A binder for this site on ferrous iron transport protein A had to cope with mixed chemistry. A strand bearing positive side chains ran into a glycine-rich loop, which offered mostly backbone to hold, and then into a helix with hydrophobic groups on and near it. An 85-residue minibinder faced all of these at once.

Target sequence: MRLCEVEPGRSVRVKRITGGPVGRFMEMGLLPGTEVKVVKRAPLGDPIEVIVRGYRLSLRLEEAKYLEVE

Starting binder: GRLERAMRKAEEEARNIAETYVLMLRSGEVSRRRAKRWFERALQEVKERYPEVLNIIKIIRDEGLAIPTPRLIPRGNTLIVIVYQ

Here is the predicted structure of the unmutated complex.
């Protein structure tokens, strides 16, 4: 399952990164083993708001598709 | 048994971590020092999560133009993680 597919209200754990802006993922803490809570989607479905290590972040679906989660 | 199940899970998690490390290096978006520090911490967390795995030994090998995928080799209570950079 990819982070872009997670319904709002769910918490998931990053399993692996398959591509994309890995430097940004590292800065955001979106790395293997990290818990991510999907809080909401914008009205048009993109971007999504997530909580990572206590911080709220906006993530576009085009970025989120590179994060495999479980 | 119990060790075998823990080793399988540790191996899968360590593989995902090692592949992410290689991606960091290939990307040029993360310094080698920062990527290595994260890699070491992430593997330590796997060891803490699976206490049946007594040691995780990482081997970093320099590689030429082609970088093979990481290799993970369980040996008794030890998991050997080989990455090519």
């Amino acid at each position: 399952m990819r982070l872009c597919e997670v319904e709002p209200g769910r918490s998931v754990r990053v399993k692996r990164i398959t591509g994309g802006p890995v430097g940004r993922f590292m800065e955001m803490g979106l790395l293997p083993g990290t818990e991510v809570k999907v809080v909401k989607r914008a009205p048009l479905g993109d971007p999504i708001e997530v909580i990572v290590r206590g911080y709220r972040l906006s993530l576009r679906l085009e970025e989120a598709k590179y994060l495999e989660v479980e | 048994g119990r060790l075998e199940r823990a080793m399988r899970k540790a191996e899968e998690e360590a593989r995902n971590i090692a592949e992410t490390y290689v991606l960091m290096l290939r990307s040029g978006e993360v310094s080698r020092r920062r990527a290595k520090r994260w890699f070491e911490r992430a593997l330590q967390e796997v060891k803490e999560r699976y206490p049946e795995v007594l040691n995780i030994i990482k081997i970093i090998r320099d590689e030429g133009l082609a970088i093979p995928t990481p290799r993970l080799i369980p040996r008794g209570n030890t998991l050997i993680v080989i990455v090519y950079q």

All structures and binding effects here were computed, and none has been checked by experiment.

At the start, the binder's first helix ran along the target's strand and loop. Binder E12 formed a salt bridge with target K15, binder N16 lay against target K15 and R16, and binder T20, L23 and M24 met nonpolar groups beyond them. In the following loop, binder E29 hydrogen-bonded to the backbone of target V22 and G23. Binder V30, with R34 and W38 of the second helix, gathered around target M26. Substitutions always refer to the binder, and each candidate was made from, and compared with, the best design so far, called the template.

E19→K + R34→Y was predicted to bind more weakly. Binder E19 had only grazed target R16, whereas lysine pressed a like charge against it. Tyrosine kept the arginine's contact with target M26, but binder M24 lost its own. Charge repulsion was a plausible cause, though the two substitutions could not be separated.

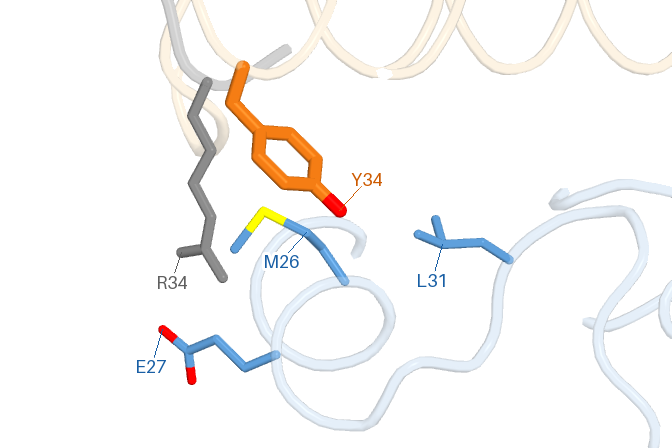
R34→Y is shown near target M26, E27 and L31, with the old side chain gray, the new one orange and target residues blue. In every panel, a dashed line is a polar contact in that particular model; only those that persist from model to model count as bonds in the text.

With T20→S + E29→G, predicted affinity decreased sharply. No reliable bound arrangement emerged, so only the old contacts offered clues. Serine lacked the methyl group of a threonine that had rested on target I17 and P32, while glycine had no side chain to hydrogen-bond to target V22 and G23.

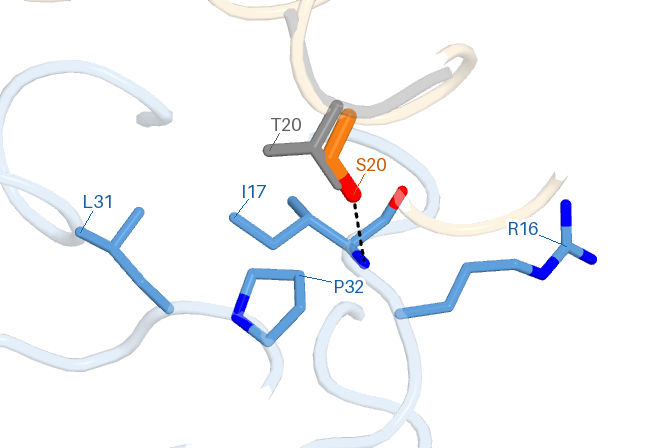
T20→S is shown with target R16, I17, L31 and P32.

E12→Q + W38→V was expected to hurt. Neutral glutamine gave up the salt bridge to target K15. Valine still met target M26 and L31 but, being much smaller than tryptophan, no longer reached P32. New contacts elsewhere, including binder I17 on target P32, evidently did not compensate.

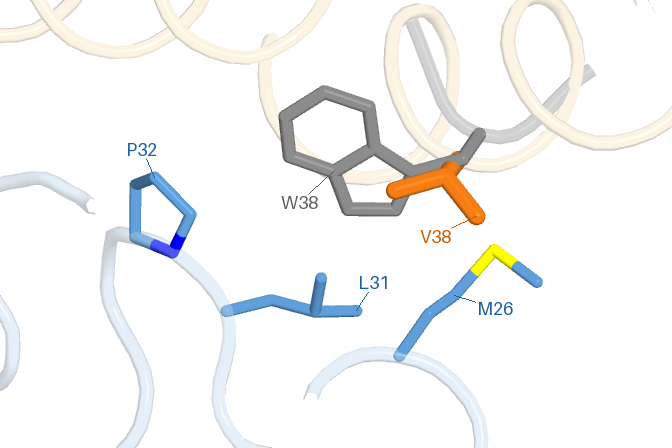
W38→V is shown beside target M26, L31 and P32.

M24→I + E29→F was predicted to be severely damaging, and its placement on the target was uncertain. A stiffer, branched side chain replaced the methionine that had fitted against target M26 and L31. Phenylalanine could not reproduce the glutamate's hydrogen bonds to the target backbone. Either change might have been responsible.

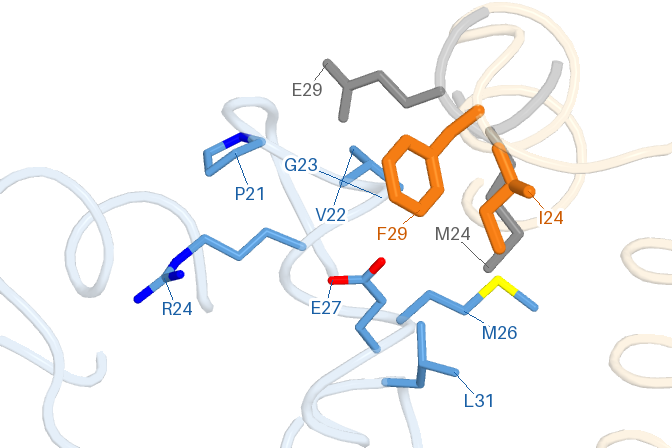
E29→F and M24→I are shown with target P21, V22, G23, M26 and L31.

V30→Q + R34→F was predicted to bind far more weakly. Both original residues had touched target M26, and the candidate could not be positioned with confidence. A polar amide may have suited that methionine poorly, but the accompanying loss of arginine left the cause open.

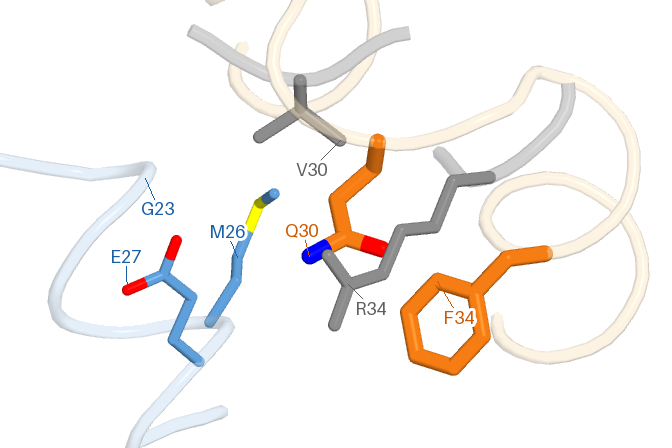
V30→Q and R34→F are shown near target G23, M26 and E27.

For E12→K + R34→F, predicted affinity fell steeply. Lysine turned an attraction to target K15 into a meeting of like charges. Phenylalanine touched target L31 as well as M26, yet binder M24 slipped off M26 and binder E29 off target P21. A new hydrophobic contact could thus come at its neighbors' expense.

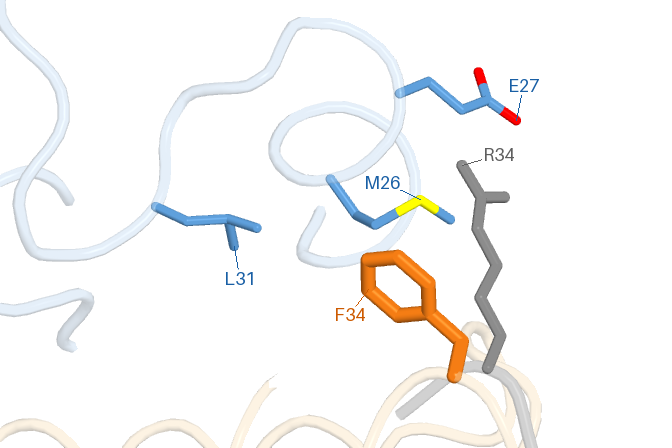
R34→F is shown with target M26, E27 and L31.

N16→S + R34→Y was expected to hurt considerably. The shorter serine kept the asparagine's contact with target R16 but not with K15, and binder T20 lost its packing against target I17. Tyrosine stayed on target M26 while binder M24 again left it, suggesting that a ring at position 34 disturbed this cluster.

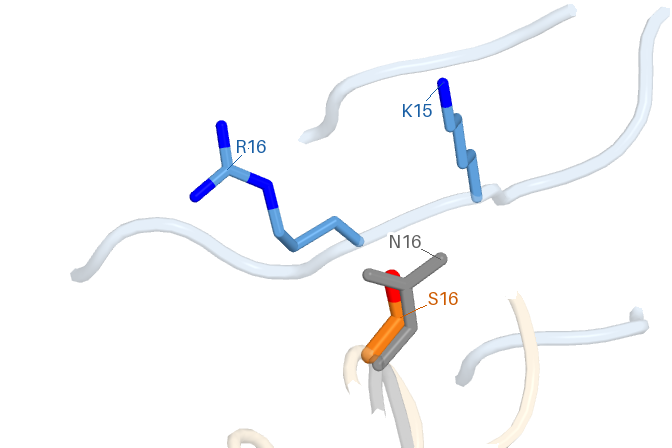
N16→S is shown beside target K15 and R16.

L23→Y + P51→K was predicted to bind more tightly, and became the template. Leucine had touched target I17, G19 and V22. Tyrosine retained these, extended to T18 and G20, and hydrogen-bonded to the G20 backbone. A flat ring tipped with a hydroxyl suits a glycine-rich loop, whose backbone is unshielded by side chains.

Nearby, binder T20 gained a hydrogen bond to the backbone of target I17, binder E19 settled against target R16, and binder M24 reached target V22. The salt bridge from binder E12 and the contact of binder R34 with target M26 disappeared. Loop position 51 had no lasting target contact before or after, so tyrosine was the likelier contributor, although it was not tested alone.

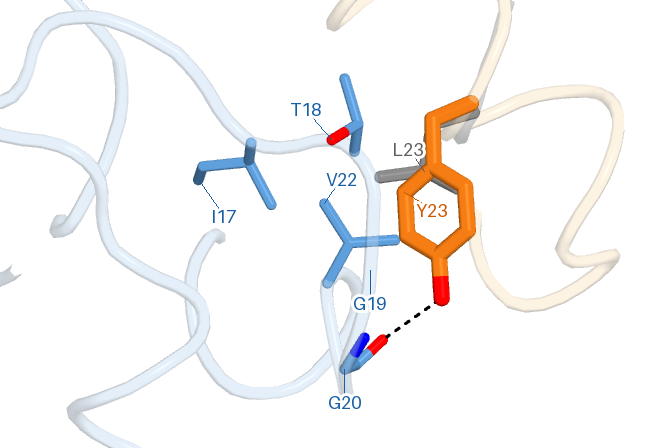
L23→Y is shown against target I17, T18, G19, G20 and V22.

Q44→E + Y84→E was predicted to be tolerated, with essentially no change, and was not kept. These positions, in the binder's second helix and third strand, stayed clear of the target, which probably explained why the added charge mattered little.

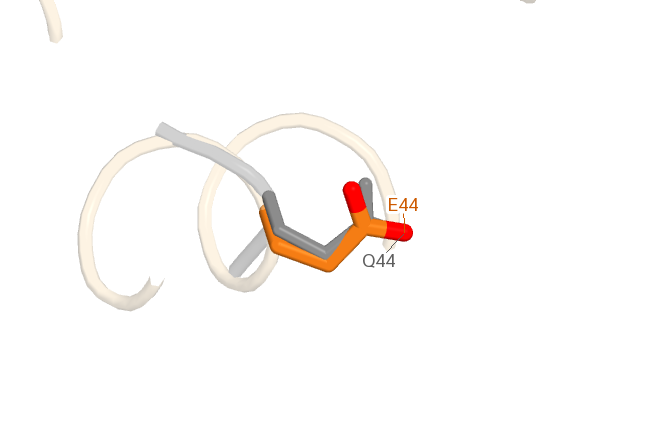
Q44→E is shown, with no target residue near enough to draw.

E29→D + I73→V left predicted affinity about the same, and the template stood. The shorter aspartate only brushed target G20 through G23, without the glutamate's steady hydrogen bonds, and position 73 remained away from the interface. Perhaps negative charge itself helped here, since the start of a helix, as at target V22 and G23, typically presents partial positive charge.

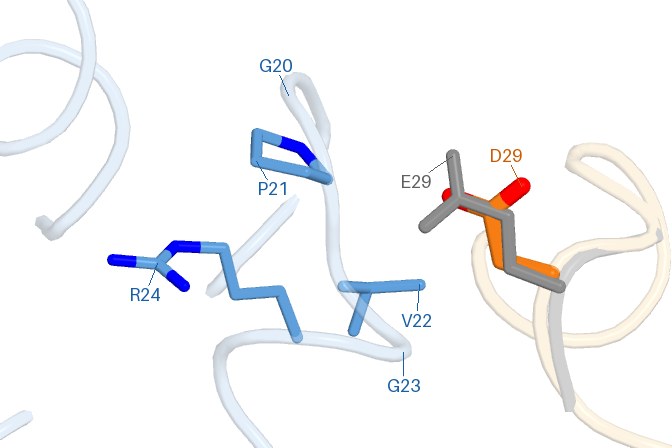
E29→D is shown near target G20, P21, V22, G23 and R24.

Y23→Q + R49→M was predicted to be highly damaging, and yielded no trustworthy complex. Binder R49 had made no stable target contact, which pointed toward the tyrosine. Glutamine can form hydrogen bonds, but it lacks the broad ring that had covered the target's loop.

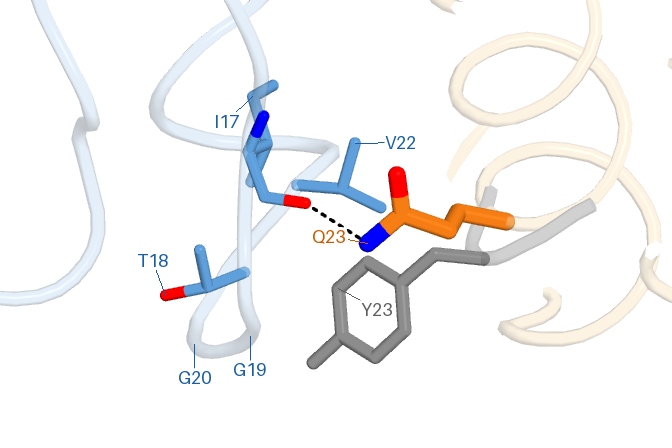
Y23→Q is shown with target I17 through G20 and V22.

N16→D + E19→H was expected neither to help nor to hurt, and was not adopted. In the template, binder E19 formed a salt bridge with target R16. Histidine kept only the packing, but aspartate at position 16 formed its own bridge to R16 while still touching target K15. Moving the acid by one helical turn may have preserved the attraction.

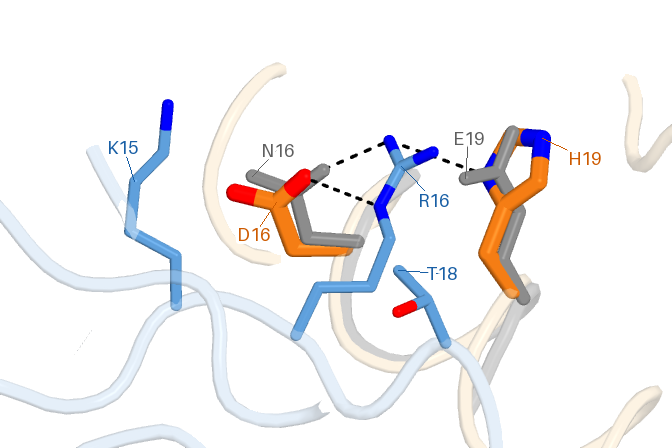
N16→D and E19→H are shown beside target K15, R16 and T18.

N16→H + Y23→W was predicted to bind much more weakly. Histidine kept the asparagine's partners, but tryptophan lost target T18, G20 and the backbone hydrogen bond. Binder E19 also left target R16, and binder T20 lost its hydrogen bond, although the E12 salt bridge returned. Aromatic bulk alone apparently could not replace tyrosine's shape and hydroxyl.

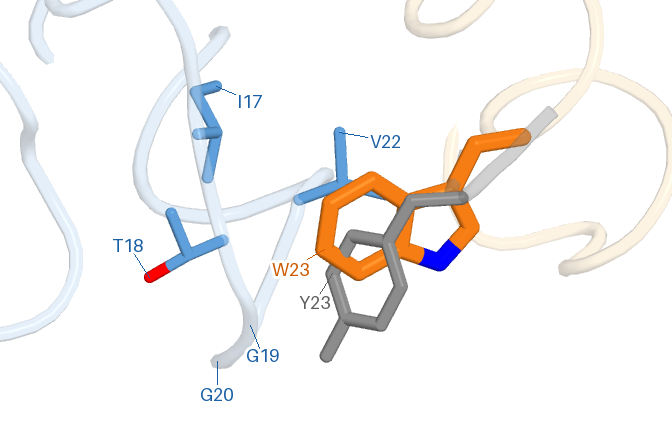
Y23→W is shown against target I17 through G20 and V22.

I17→L + A66→P was predicted to be advantageous, and became the template. Binder I17, in the first helix, had scarcely reached target P32, whereas leucine, branching farther from the backbone, sat against its nonpolar ring. Binder R34 also regained target M26. Proline 66 lay away from the target and might have stiffened its own loop, so the credit could not be divided.

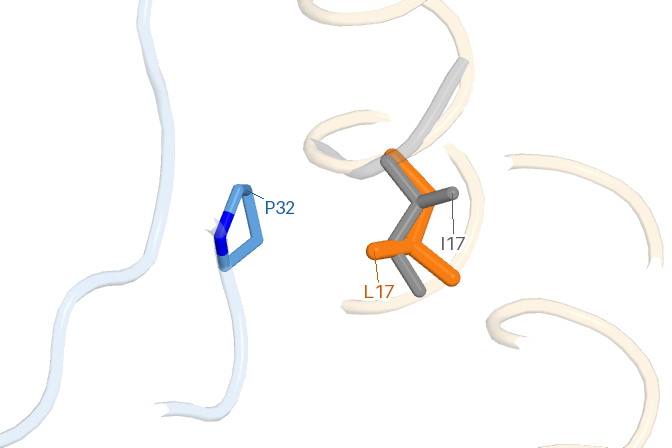
I17→L is shown next to target P32.

With N16→Q + Y23→S, predicted affinity dropped greatly, and the binding geometry was unresolved. Glutamine lengthened the side chain facing target K15 and R16. Serine kept a hydroxyl but was probably too short to reach target G20, and had no ring to lay along the loop.

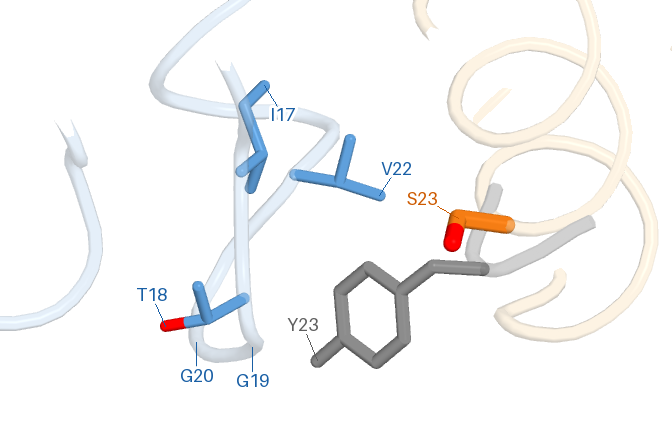
Y23→S is shown with target I17 through G20 and V22.

E19→R + T20→V was expected to hurt badly, and the model found no dependable placement. Arginine replaced the acidic partner of target R16 with a like charge. Valine resembled threonine in shape but lacked a hydroxyl for bonding to the backbone of target I17. Both were plausible liabilities.

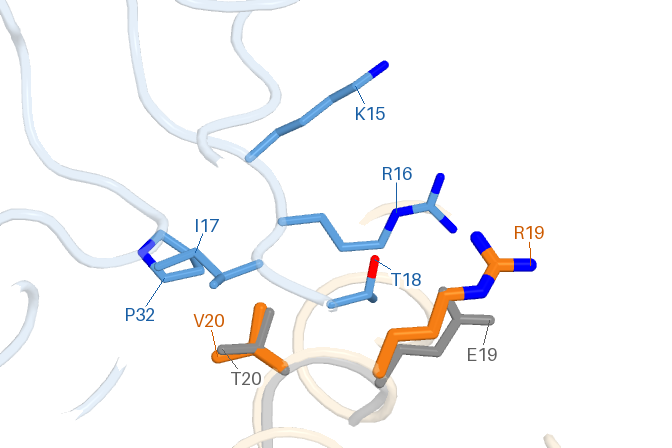
T20→V and E19→R, laid onto the template's pose, are shown with target K15, R16, I17, T18 and P32.

E29→K + V30→F was predicted to be very damaging, with no convincing bound structure. Lysine reversed the charge facing the start of the target's helix, and phenylalanine may have been too large for the space valine had occupied against target V22 and M26.

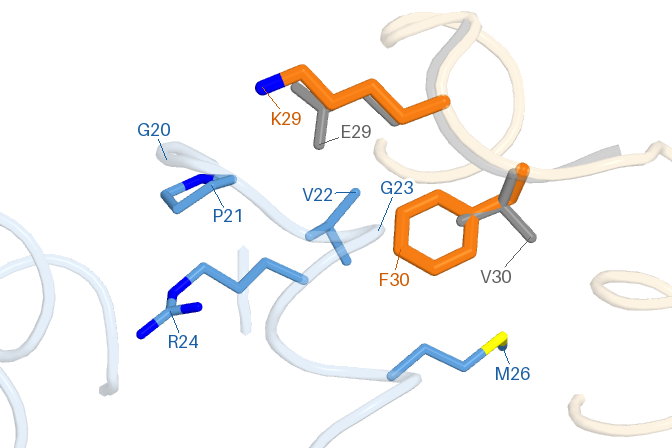
V30→F and E29→K, laid onto the template's pose, are shown near target G20 through R24 and M26.

E19→K + R34→A brought a large decrease in predicted affinity. Lysine again set positive charge beside target R16, replacing a salt bridge. In this template binder R34 both touched target M26 and paired with target E27, whereas alanine hardly reached M26 and had no charge to offer. Recovery of the bridge from binder E12 to target K15 did not rescue the candidate.

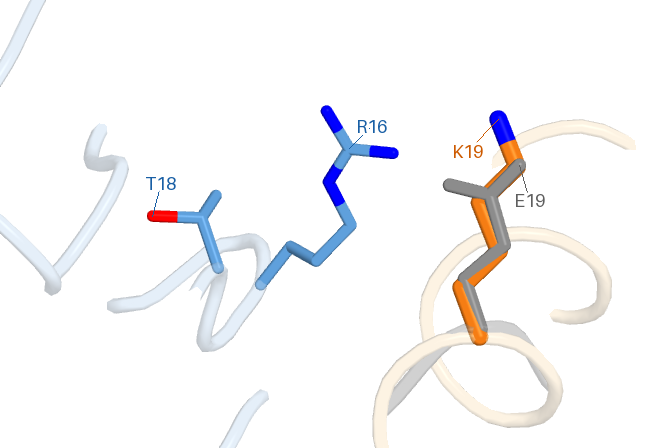
E19→K is shown beside target R16 and T18.

E29→P + R34→A was predicted to bind far more weakly. Proline made only glancing contact with target G23, and alanine lost both target M26 and E27. Binder Y23 also came away from target I17. Both substitutions removed a charge, so the loss could not be assigned to just one.

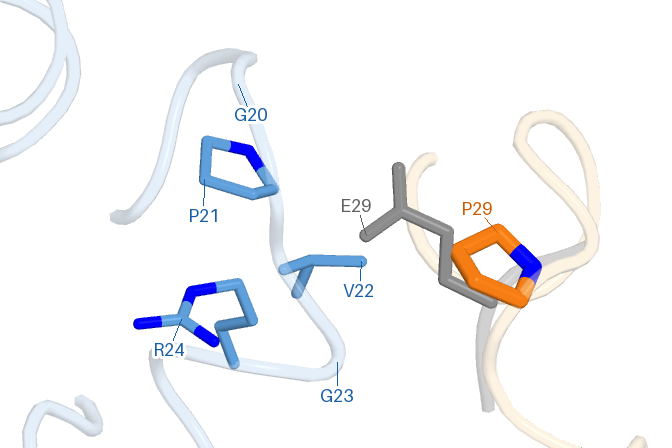
E29→P is shown with target G20, P21, V22, G23 and R24.

The best design overall carried L23→Y + P51→K and I17→L + A66→P. It was predicted to bind much more tightly than the starting design, and its modeled interface was confident.

Final binder: GRLERAMRKAEEEARNLAETYVYMLRSGEVSRRRAKRWFERALQEVKERYKEVLNIIKIIRDEGLPIPTPRLIPRGNTLIVIVYQ

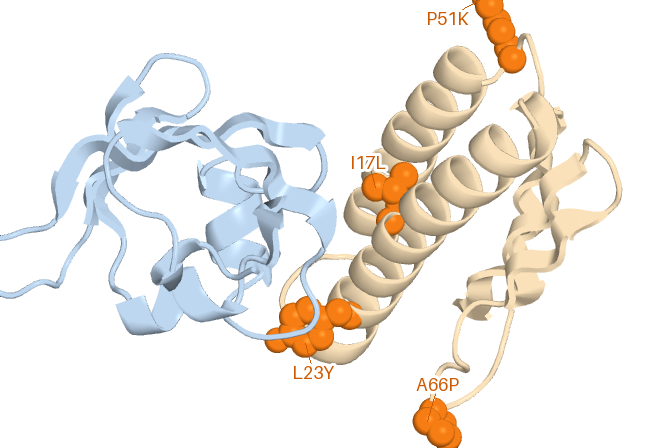
The whole final complex is shown with the target pale blue, the binder pale orange and side chains differing from the start as orange spheres.

Because substitutions came in pairs, the lessons for individual positions remained inferences. The predictions favored tyrosine at binder position 23, lying along the target's glycine-rich loop and bonding to the G20 backbone, over leucine, glutamine, serine or tryptophan. They also favored threonine at binder position 20, facing the backbone of target I17, and an acid at binder position 29, facing the start of the target's helix. Target R16 was best served by a nearby acid, at binder position 19 or possibly 16, while the salt bridge to target K15 appeared dispensable.

Around target V22, M26, L31 and P32, the predictions favored the fitted hydrophobic set of binder L17, M24, V30 and W38, bordered by binder R34 pairing with target E27. They argued against positive charge at binder positions 12, 19 and 29, against a ring or alanine at position 34, and against trading away the polar groups that met the target's exposed backbone.